# Antibody Fv designs against an Asgard group SCP2 domain-containing protein

The target is an SCP2 domain-containing protein from the Asgard group.

Target sequence: MIASKLYNFLEGYFPNNPGLMNFLKPGAMWEYIIKSPNLDGEQSQTVLTFHLLKQSDDSLEMVEGPAPAKPDLILYFTEKAILNIITGSPPAEQYYDLYRKIMTHPTEDMDIDYKINKSRLKLWRKGYRLWSKIYKFSHIRR

Starting Fv, with each chain numbered sequentially: VH: DVQLQESGPGLVKPSQSLSLTCTVTGYSITSGHGLNWIRQFPGNELEWMGYISDSGSTYYNPSLKSRISITRDTSKNQFFLQLNPVTTEDTATYYCARAISGSAILAYWGQGTLVTVSA VL: DIKMTQSPSLMSASPGEKVTMTCSASSSIFAAYWYQQKPRSSPKPWIYLTSNLASGVPARFSGSGSGTSYSLTISSMEAEDAATYYCQQIFSSPETFGAGTKLEIK

Here is the predicted structure of the unmutated complex.
């Protein structure tokens, strides 16, 4: 999918779903890296980079390009994985159910990964302990 | 109201250049949405020709890549298509079309302009 | 290039009949898009992401499918549904359309 078309497609979901960052303090920031599938003999390529910033308790900003400062999380999706999750505009609970399903049962074209990009203490001060418990983020083992 | 309108010569001779303009009203062409050029042949088959993003990046159908150029003039709120050289097989109705956010479906189409390539 | 093959190329239906037309992709795609076109008019958005109706599309229309096999269904044919329907994929470059299914009313 053409990168700018993919961005516009995702822009129809993320700004309208601030619930994805429920329990996090304003200033929480995630970087997303959308990858092509990892096929035989061909390495996965970055298709699109964007970031989300929680501006207030009910406001989530989406911006194309890498995060302007160190993000809290870096999230990696194959194109098919992120499209599969957001199609139907799921509320946060369903979003994270689909996320976990793909993360625990990946395929070559349906894969998700993440990097925790700040210390545990810094993240806990931003509300990630409750967020991770509610959405079962840290229970995923690969 | 967002409106797209194609314009240009309806008749072009083989081996010459085809030039079309898409005039956009009701929306700034730099504000987050790119433009597609699509043509429909006399047999009603549709072909995606290419796309220009809101930042000006271009993407072309490989079948046309040596002959096609898509450009824009942001001060006139217009997009342009050039196809050079043309043959009689380039006879078609030419459309400009824009998607909407969240679905990527082409929600806005111009009325189309017929271009006949004939000696 | 992903080839989109529509079947049948031409069909007729009486008012009230159920209509189903198909679109096959030469390799797996994420979703199918559908457009309706009437004579002397531009294509209109009809179905996006396989099963979602575009704005203003009557509820008698539905879409389904996955992988390489997709369909558009009209639960009860009406005269205004006579048109040509095109499927499209946008997930592999170049973006491609099917050749269309022309639906006529009996």

All structures and binding outcomes here are computed predictions, not measurements.

## 1. Heavy L35V and heavy I105A

Predicted affinity after heavy L35V and heavy I105A is reduced relative to the starting design. Neither Leu35 in CDR-H1 nor Ile105 in CDR-H3 holds a steady target contact, and neither smaller replacement makes one. Light Ile90, however, loses its contact with target Met1. Trimming these side chains may disturb the support beneath the binding loops. The starting design remains the parent.

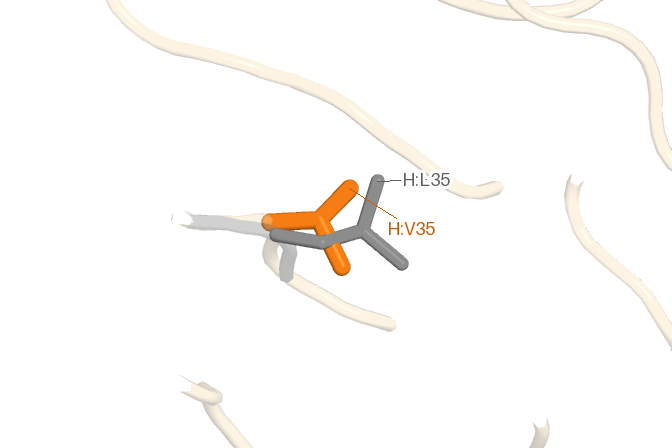
Heavy L35V, with no target residue near enough to draw; close-ups show old side chains in gray, new ones in orange and target residues in blue. Throughout, dashed lines are the polar contacts of just the one model drawn; the text goes by what most predictions agree on, which may be fewer bonds.

## 2. Heavy Y59F and light F30Y

In the variant with heavy Y59F and light F30Y, predicted recognition of the target is far poorer. In the parent, heavy Tyr59 in CDR-H2 rests against target Ile2, and light Phe30 in CDR-L1 lies across the helical target residues Lys80, Leu83 and Asn84. The substitutions only remove one hydroxyl and add another, yet the variant cannot be placed reliably on the target, so the cause is unresolved. Neither is kept.

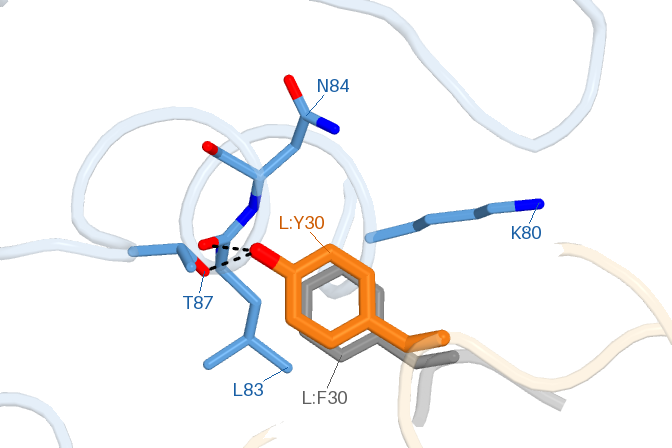
Light F30Y beside target Lys80, Leu83, Asn84 and Thr87.

## 3. Heavy G102K and light F91K

Binding by the variant with heavy G102K and light F91K is predicted to trail the parent's by a wide margin. Heavy Gly102 in CDR-H3 normally forms a backbone-to-backbone hydrogen bond with target Asn8. Light Phe91 in CDR-L3 forms one with target Met1, while its ring contacts Met1 and Leu83. No dependable binding arrangement emerges for the variant. Lysine could crowd the glycine's close approach, or bring charge into the ring's nonpolar surroundings. The parent stands.

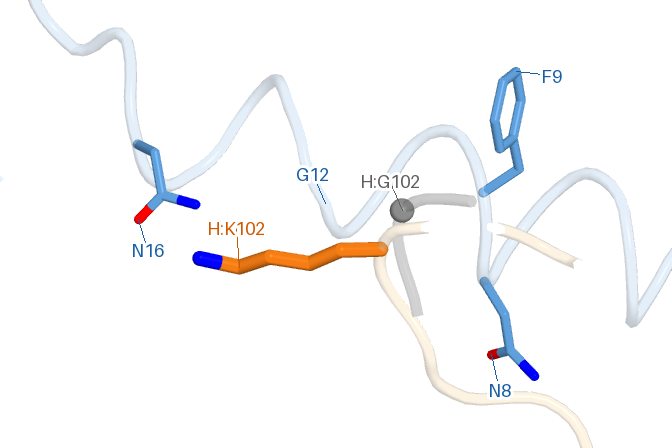
Heavy G102K, laid onto the parent's pose, with target Asn8, Phe9, Gly12 and Asn16.

## 4. Heavy H33T and heavy S103M

Heavy H33T and heavy S103M render the binder more potent at binding the target, by prediction. In CDR-H1, Thr33 sits against target Asn8, which His33 only grazes. In CDR-H3, Met103 is as marginal to target Phe9 as the serine it replaces.

Heavy Ser101 gains a hydrogen bond to the Asn8 backbone, while those from heavy Gly32 to Asn8 and heavy Tyr51 to target Ser4 disappear. A better fit around Asn8 may explain the gain, though neither substitution is isolated. This design becomes the parent.

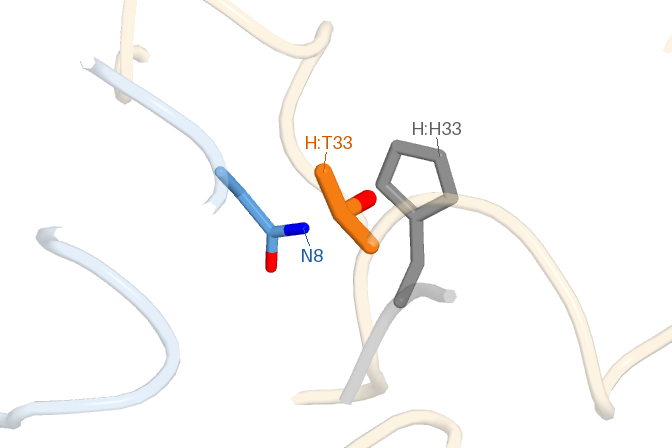
Heavy H33T next to target Asn8.

## 5. Heavy S101K and light N52K

Following heavy S101K and light N52K, predicted affinity increases over the parent's. Heavy Lys101 gives up the serine's hydrogen bond to the target Asn8 backbone, but is long enough to lie along Asn8 and Glu11 and form a salt bridge with Glu11. In CDR-L2, light Lys52 hydrogen-bonds to target Ser89, where asparagine has no lasting contact. Light Phe30 also picks up target Thr87. The reach of either lysine could be responsible, and both pass into the new parent.

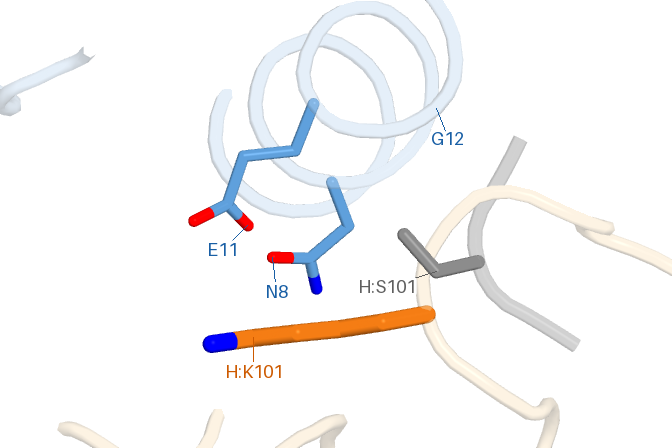
Heavy S101K with target Asn8, Glu11 and Gly12.

## 6. Heavy G32R and light I90V

With heavy G32R and light I90V, modelled affinity is reduced. Heavy Gly32 in CDR-H1 only brushes target Asn8, and arginine finds no stable partner there. In CDR-L3, shortening light Ile90 to valine leaves just a glancing contact with target Met1. Thinner nonpolar cover over Met1 is a plausible cost, although the arginine may also contribute. Design 5 remains the parent.

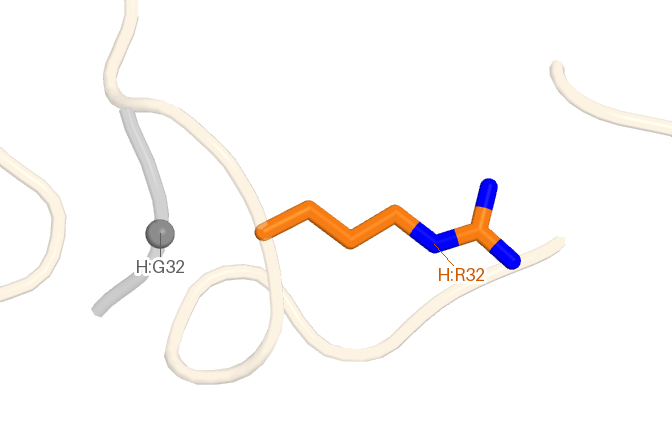
Heavy G32R, with no target residue close enough to draw.

## 7. Heavy Y51R and light Y33H

In the variant with heavy Y51R and light Y33H, recognition of the target is expected to be much poorer. The parent's heavy Tyr51 in CDR-H2 lies against target Ile2 and Lys5, whereas light Tyr33 in CDR-L1 hardly meets target Phe9. The variant's position on the target is uncertain. Arginine would replace an aromatic surface with a positive charge near Lys5, a likely mismatch, but the histidine cannot be cleared. Both are dropped.

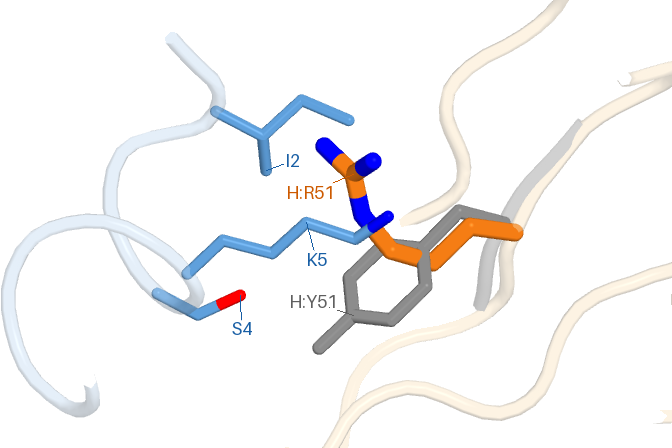
Heavy Y51R, overlaid on the parent's pose, with target Ile2, Ser4 and Lys5.

## 8. Heavy N36R and light L49F

Computed binding by the variant with heavy N36R and light L49F falls far behind the parent's. Heavy Asn36 in CDR-H1 ordinarily hydrogen-bonds to target Lys5, and light Leu49 in CDR-L2 contacts target Phe9. The variant yields no trustworthy complex to inspect. Arginine cannot accept a hydrogen bond from lysine and would repel it, while phenylalanine may be too bulky beside Phe9. The parent is unchanged.

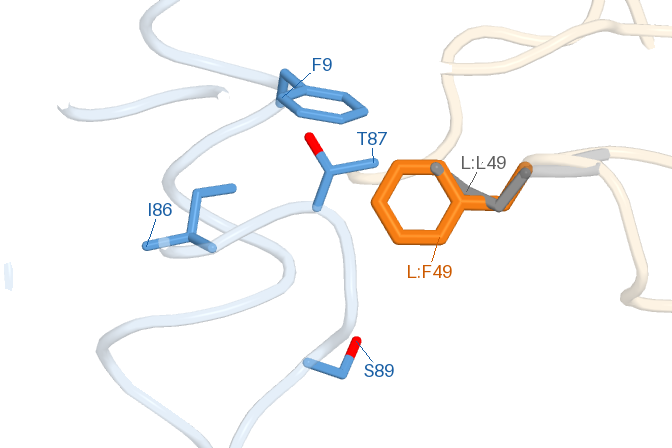
Light L49F, superposed on the parent's pose, with target Phe9, Ile86, Thr87 and Ser89.

## 9. Heavy Y51F and heavy K101L

Heavy Y51F and heavy K101L leave the binder about equally potent in predicted binding. Phe51 keeps the tyrosine's contacts with target Ile2 and Lys5, suggesting that the ring matters more than its hydroxyl. Leu101 still lies against target Asn8 and Glu11, but cannot form the salt bridge. Unless the two effects cancel, aliphatic contact supplies much of what Lys101 offers. Design 5 stays the parent.

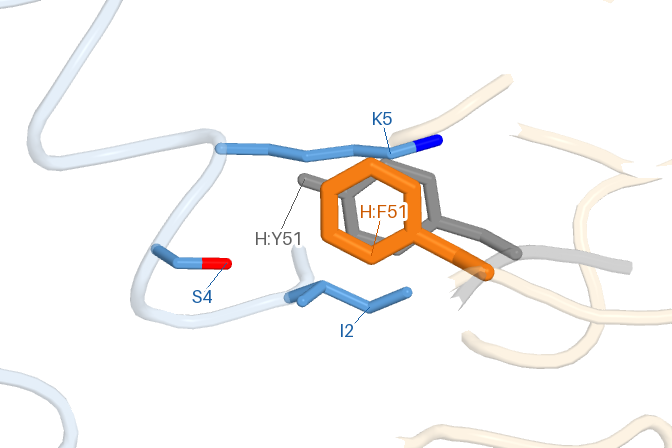
Heavy Y51F against target Ile2, Ser4 and Lys5.

## 10. Heavy T33N and heavy G102W

After heavy T33N and heavy G102W, predicted affinity decreases sharply from the parent's. Asn33 makes a hydrogen bond to target Asn8, which Thr33 touches only lightly in this parent. Trp102 contacts target Gly12 but loses the glycine's backbone bond with Asn8. The large ring probably keeps CDR-H3 from settling against the helix, and the new bond at position 33 does not rescue the pair. Neither is retained.

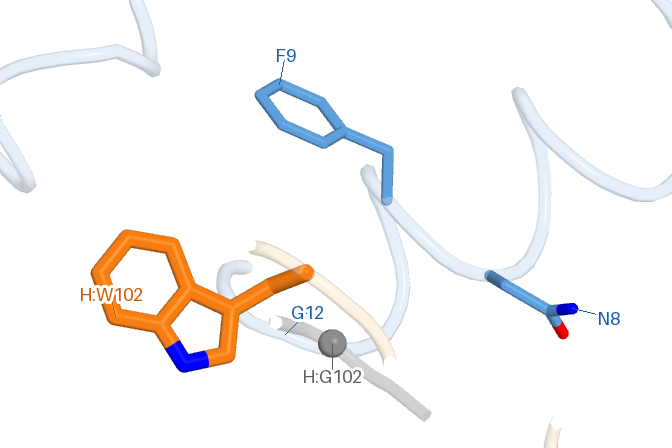
Heavy G102W near target Asn8, Phe9 and Gly12.

## 11. Heavy G102W and light F30D

Affinity after heavy G102W and light F30D is predicted to be greatly reduced, and no reliable docking results. Tryptophan again replaces the glycine whose backbone bonds to target Asn8. Aspartate removes the light Phe30 ring that spans target Lys80, Leu83, Asn84 and Thr87; although it could in principle pair with Lys80, it offers little to Leu83. Because G102W also occurs in design 10, the aspartate's own cost is unclear. The parent stands.

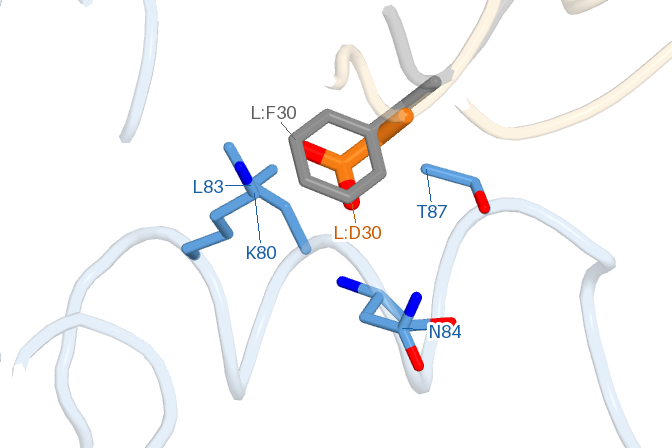
Light F30D with target Lys80, Leu83, Asn84 and Thr87.

## 12. Heavy K101Y and light F91M

In the variant with heavy K101Y and light F91M, modelled recognition is poorer. Heavy Tyr101 contacts target Glu11 with a hydrogen bond in place of the salt bridge, and no longer lies against Asn8. Light Met91 trades the ring's contact with target Leu83 for one with Lys80, and makes a backbone bond with Met1.

Light Phe30 exchanges target Asn84 and Thr87 for Met1 and Phe9, and heavy Gly102 loses its bond with Asn8. Since design 9 tolerates losing the salt bridge, this wider rearrangement is the likelier cause. Both substitutions are discarded.

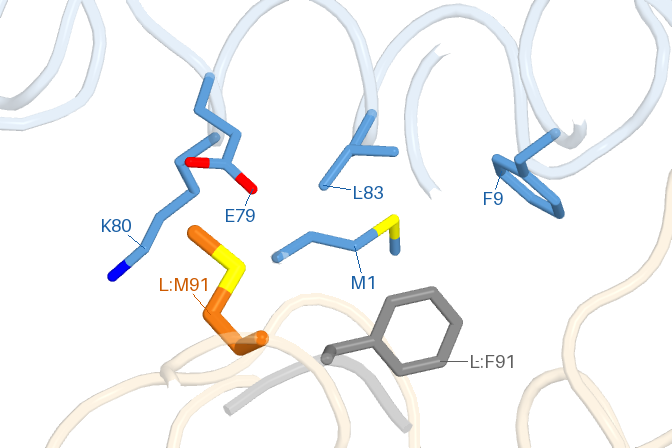
Light F91M among target Met1, Phe9, Glu79, Lys80 and Leu83.

## 13. Heavy G32L and heavy A104L

Binding by the variant with heavy G32L and heavy A104L is predicted to surpass the parent's. In CDR-H3, Ala104 reaches only target Phe9, whereas Leu104 also meets Lys5, one helical turn away. Leu32 loses the glycine's faint contact with target Asn8 and makes no steady one of its own. The contacts point to fuller packing at position 104, though an indirect effect of Leu32 remains possible. This design becomes the parent.

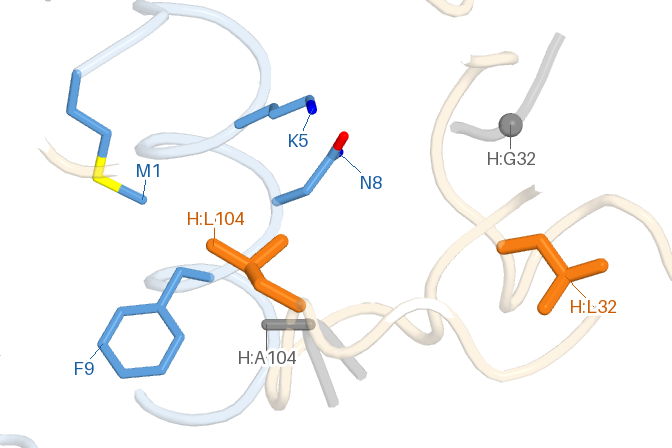
Heavy A104L and heavy G32L, with target Met1, Lys5, Asn8 and Phe9.

## 14. Heavy A99E and heavy I100Q

Heavy A99E and heavy I100Q make the binder less potent in modelled binding. Neither original CDR-H3 residue engages the target steadily. Glu99 now lies against target Lys5 and forms a salt bridge, while Gln100 stays out of contact and heavy Lys101 loses its contact with target Asn8. The cost of burying a carboxylate, or a change in loop shape after losing isoleucine, may outweigh the new charge pair. Design 13 remains the parent.

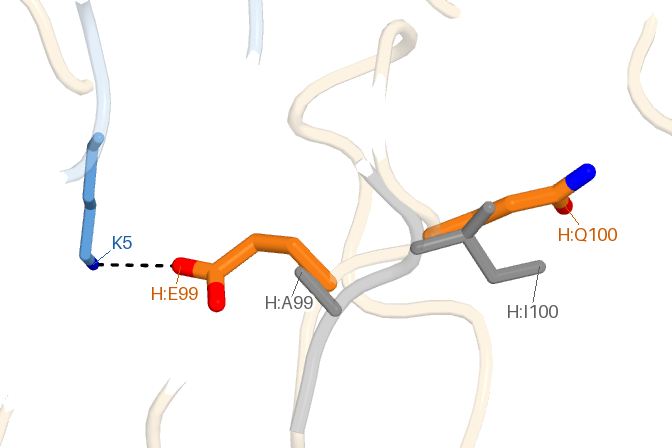
Heavy A99E and heavy I100Q, with target Lys5.

## 15. Heavy L104H and light F91V

Following heavy L104H and light F91V, computed affinity drops far below the parent's. Heavy His104 keeps the leucine's contacts with target Lys5 and Phe9, hydrogen-bonds to their backbone and also meets Asn8. Light Val91 retains the backbone bond with target Met1 but loses the ring's packing against Met1 and Leu83.

Elsewhere, light Ile90 gains contact with Met1, heavy Lys101 stops lying against target Glu11, and light Lys52 switches its hydrogen bond from the target Thr87 backbone to Ser89. The added polar bonds apparently cannot make up for the loss of nonpolar side chains. Neither substitution is kept.

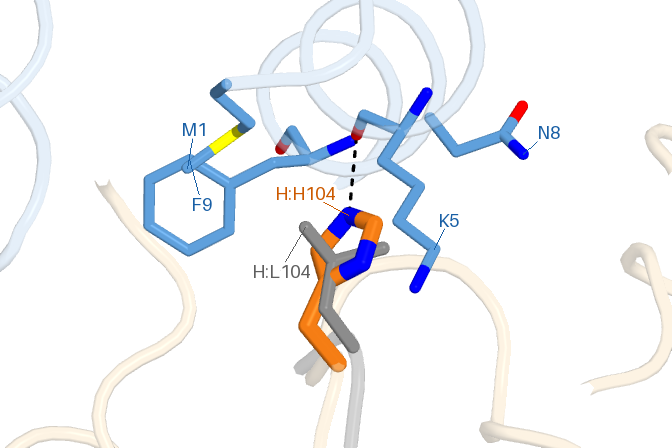
Heavy L104H with target Met1, Lys5, Asn8 and Phe9.

## 16. Heavy L104I and light F30G

Predicted affinity after heavy L104I and light F30G is greatly reduced. Heavy Ile104 keeps target Phe9 but contacts Met1 instead of Lys5. Light Gly30 has no side chain to maintain the parent's contacts with target Leu83 and Asn84, and light Ile90 gains contact with Met1. Removing the ring is the more obvious loss, though isoleucine's different branching may also matter. The parent is retained.

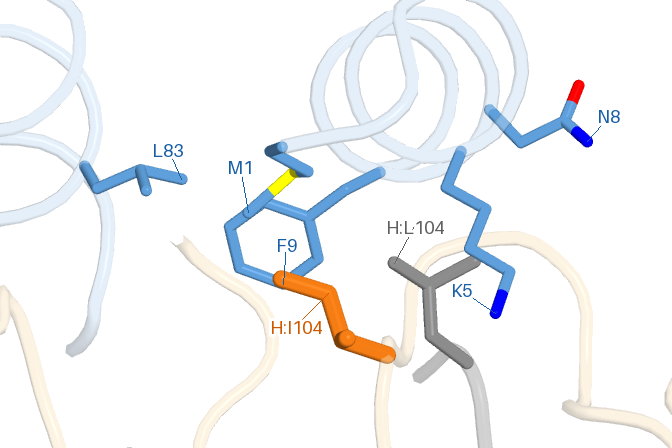
Heavy L104I with target Met1, Lys5, Asn8, Phe9 and Leu83.

## The final design and what the target favors

Design 13 is the best overall, with a confidently modelled interface and far better predicted binding than the starting Fv. It carries heavy G32L, H33T, S101K, S103M and A104L, and light N52K.

Final sequence: VH: DVQLQESGPGLVKPSQSLSLTCTVTGYSITSLTGLNWIRQFPGNELEWMGYISDSGSTYYNPSLKSRISITRDTSKNQFFLQLNPVTTEDTATYYCARAIKGMLILAYWGQGTLVTVSA VL: DIKMTQSPSLMSASPGEKVTMTCSASSSIFAAYWYQQKPRSSPKPWIYLTSKLASGVPARFSGSGSGTSYSLTISSMEAEDAATYYCQQIFSSPETFGAGTKLEIK

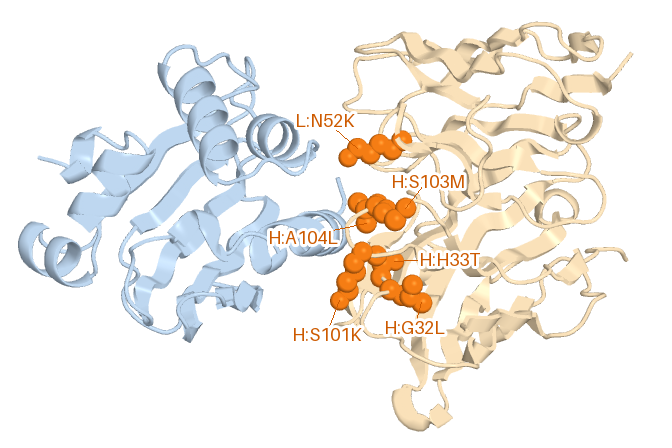
The final complex, with the target in pale blue, the binder in pale orange and side chains that differ from the start as orange spheres.

The predictions favor nonpolar cover over the target's N-terminus and helical surface. Heavy Trp48, Tyr51 and Tyr59 surround target Ile2, with phenylalanine apparently acceptable at heavy 51. Light Phe91 covers target Met1 and Leu83, and light Phe30 covers Leu83 and Asn84. Leucines at heavy 104 and light 49 meet target Phe9.

Target Lys5 pairs with a neutral acceptor, heavy Asn36, and an acid, light Glu95. Target Asn8 suits a compact threonine at heavy 33 and glycine at heavy 102, whose backbone bonds to it. Heavy 101 favors an aliphatic stretch along Asn8 and Glu11, with charge seemingly optional, while light Lys52 reaches the target backbone at Thr87.

Because substitutions come in pairs, individual effects remain inferences. The predictions argue against bulk at heavy 102, positive charge near target Lys5, replacing light Phe30 or Phe91, and trimming residues merely because they lack target contact. An extra hydrogen bond or salt bridge is not enough to improve predicted binding when existing packing is lost along with it.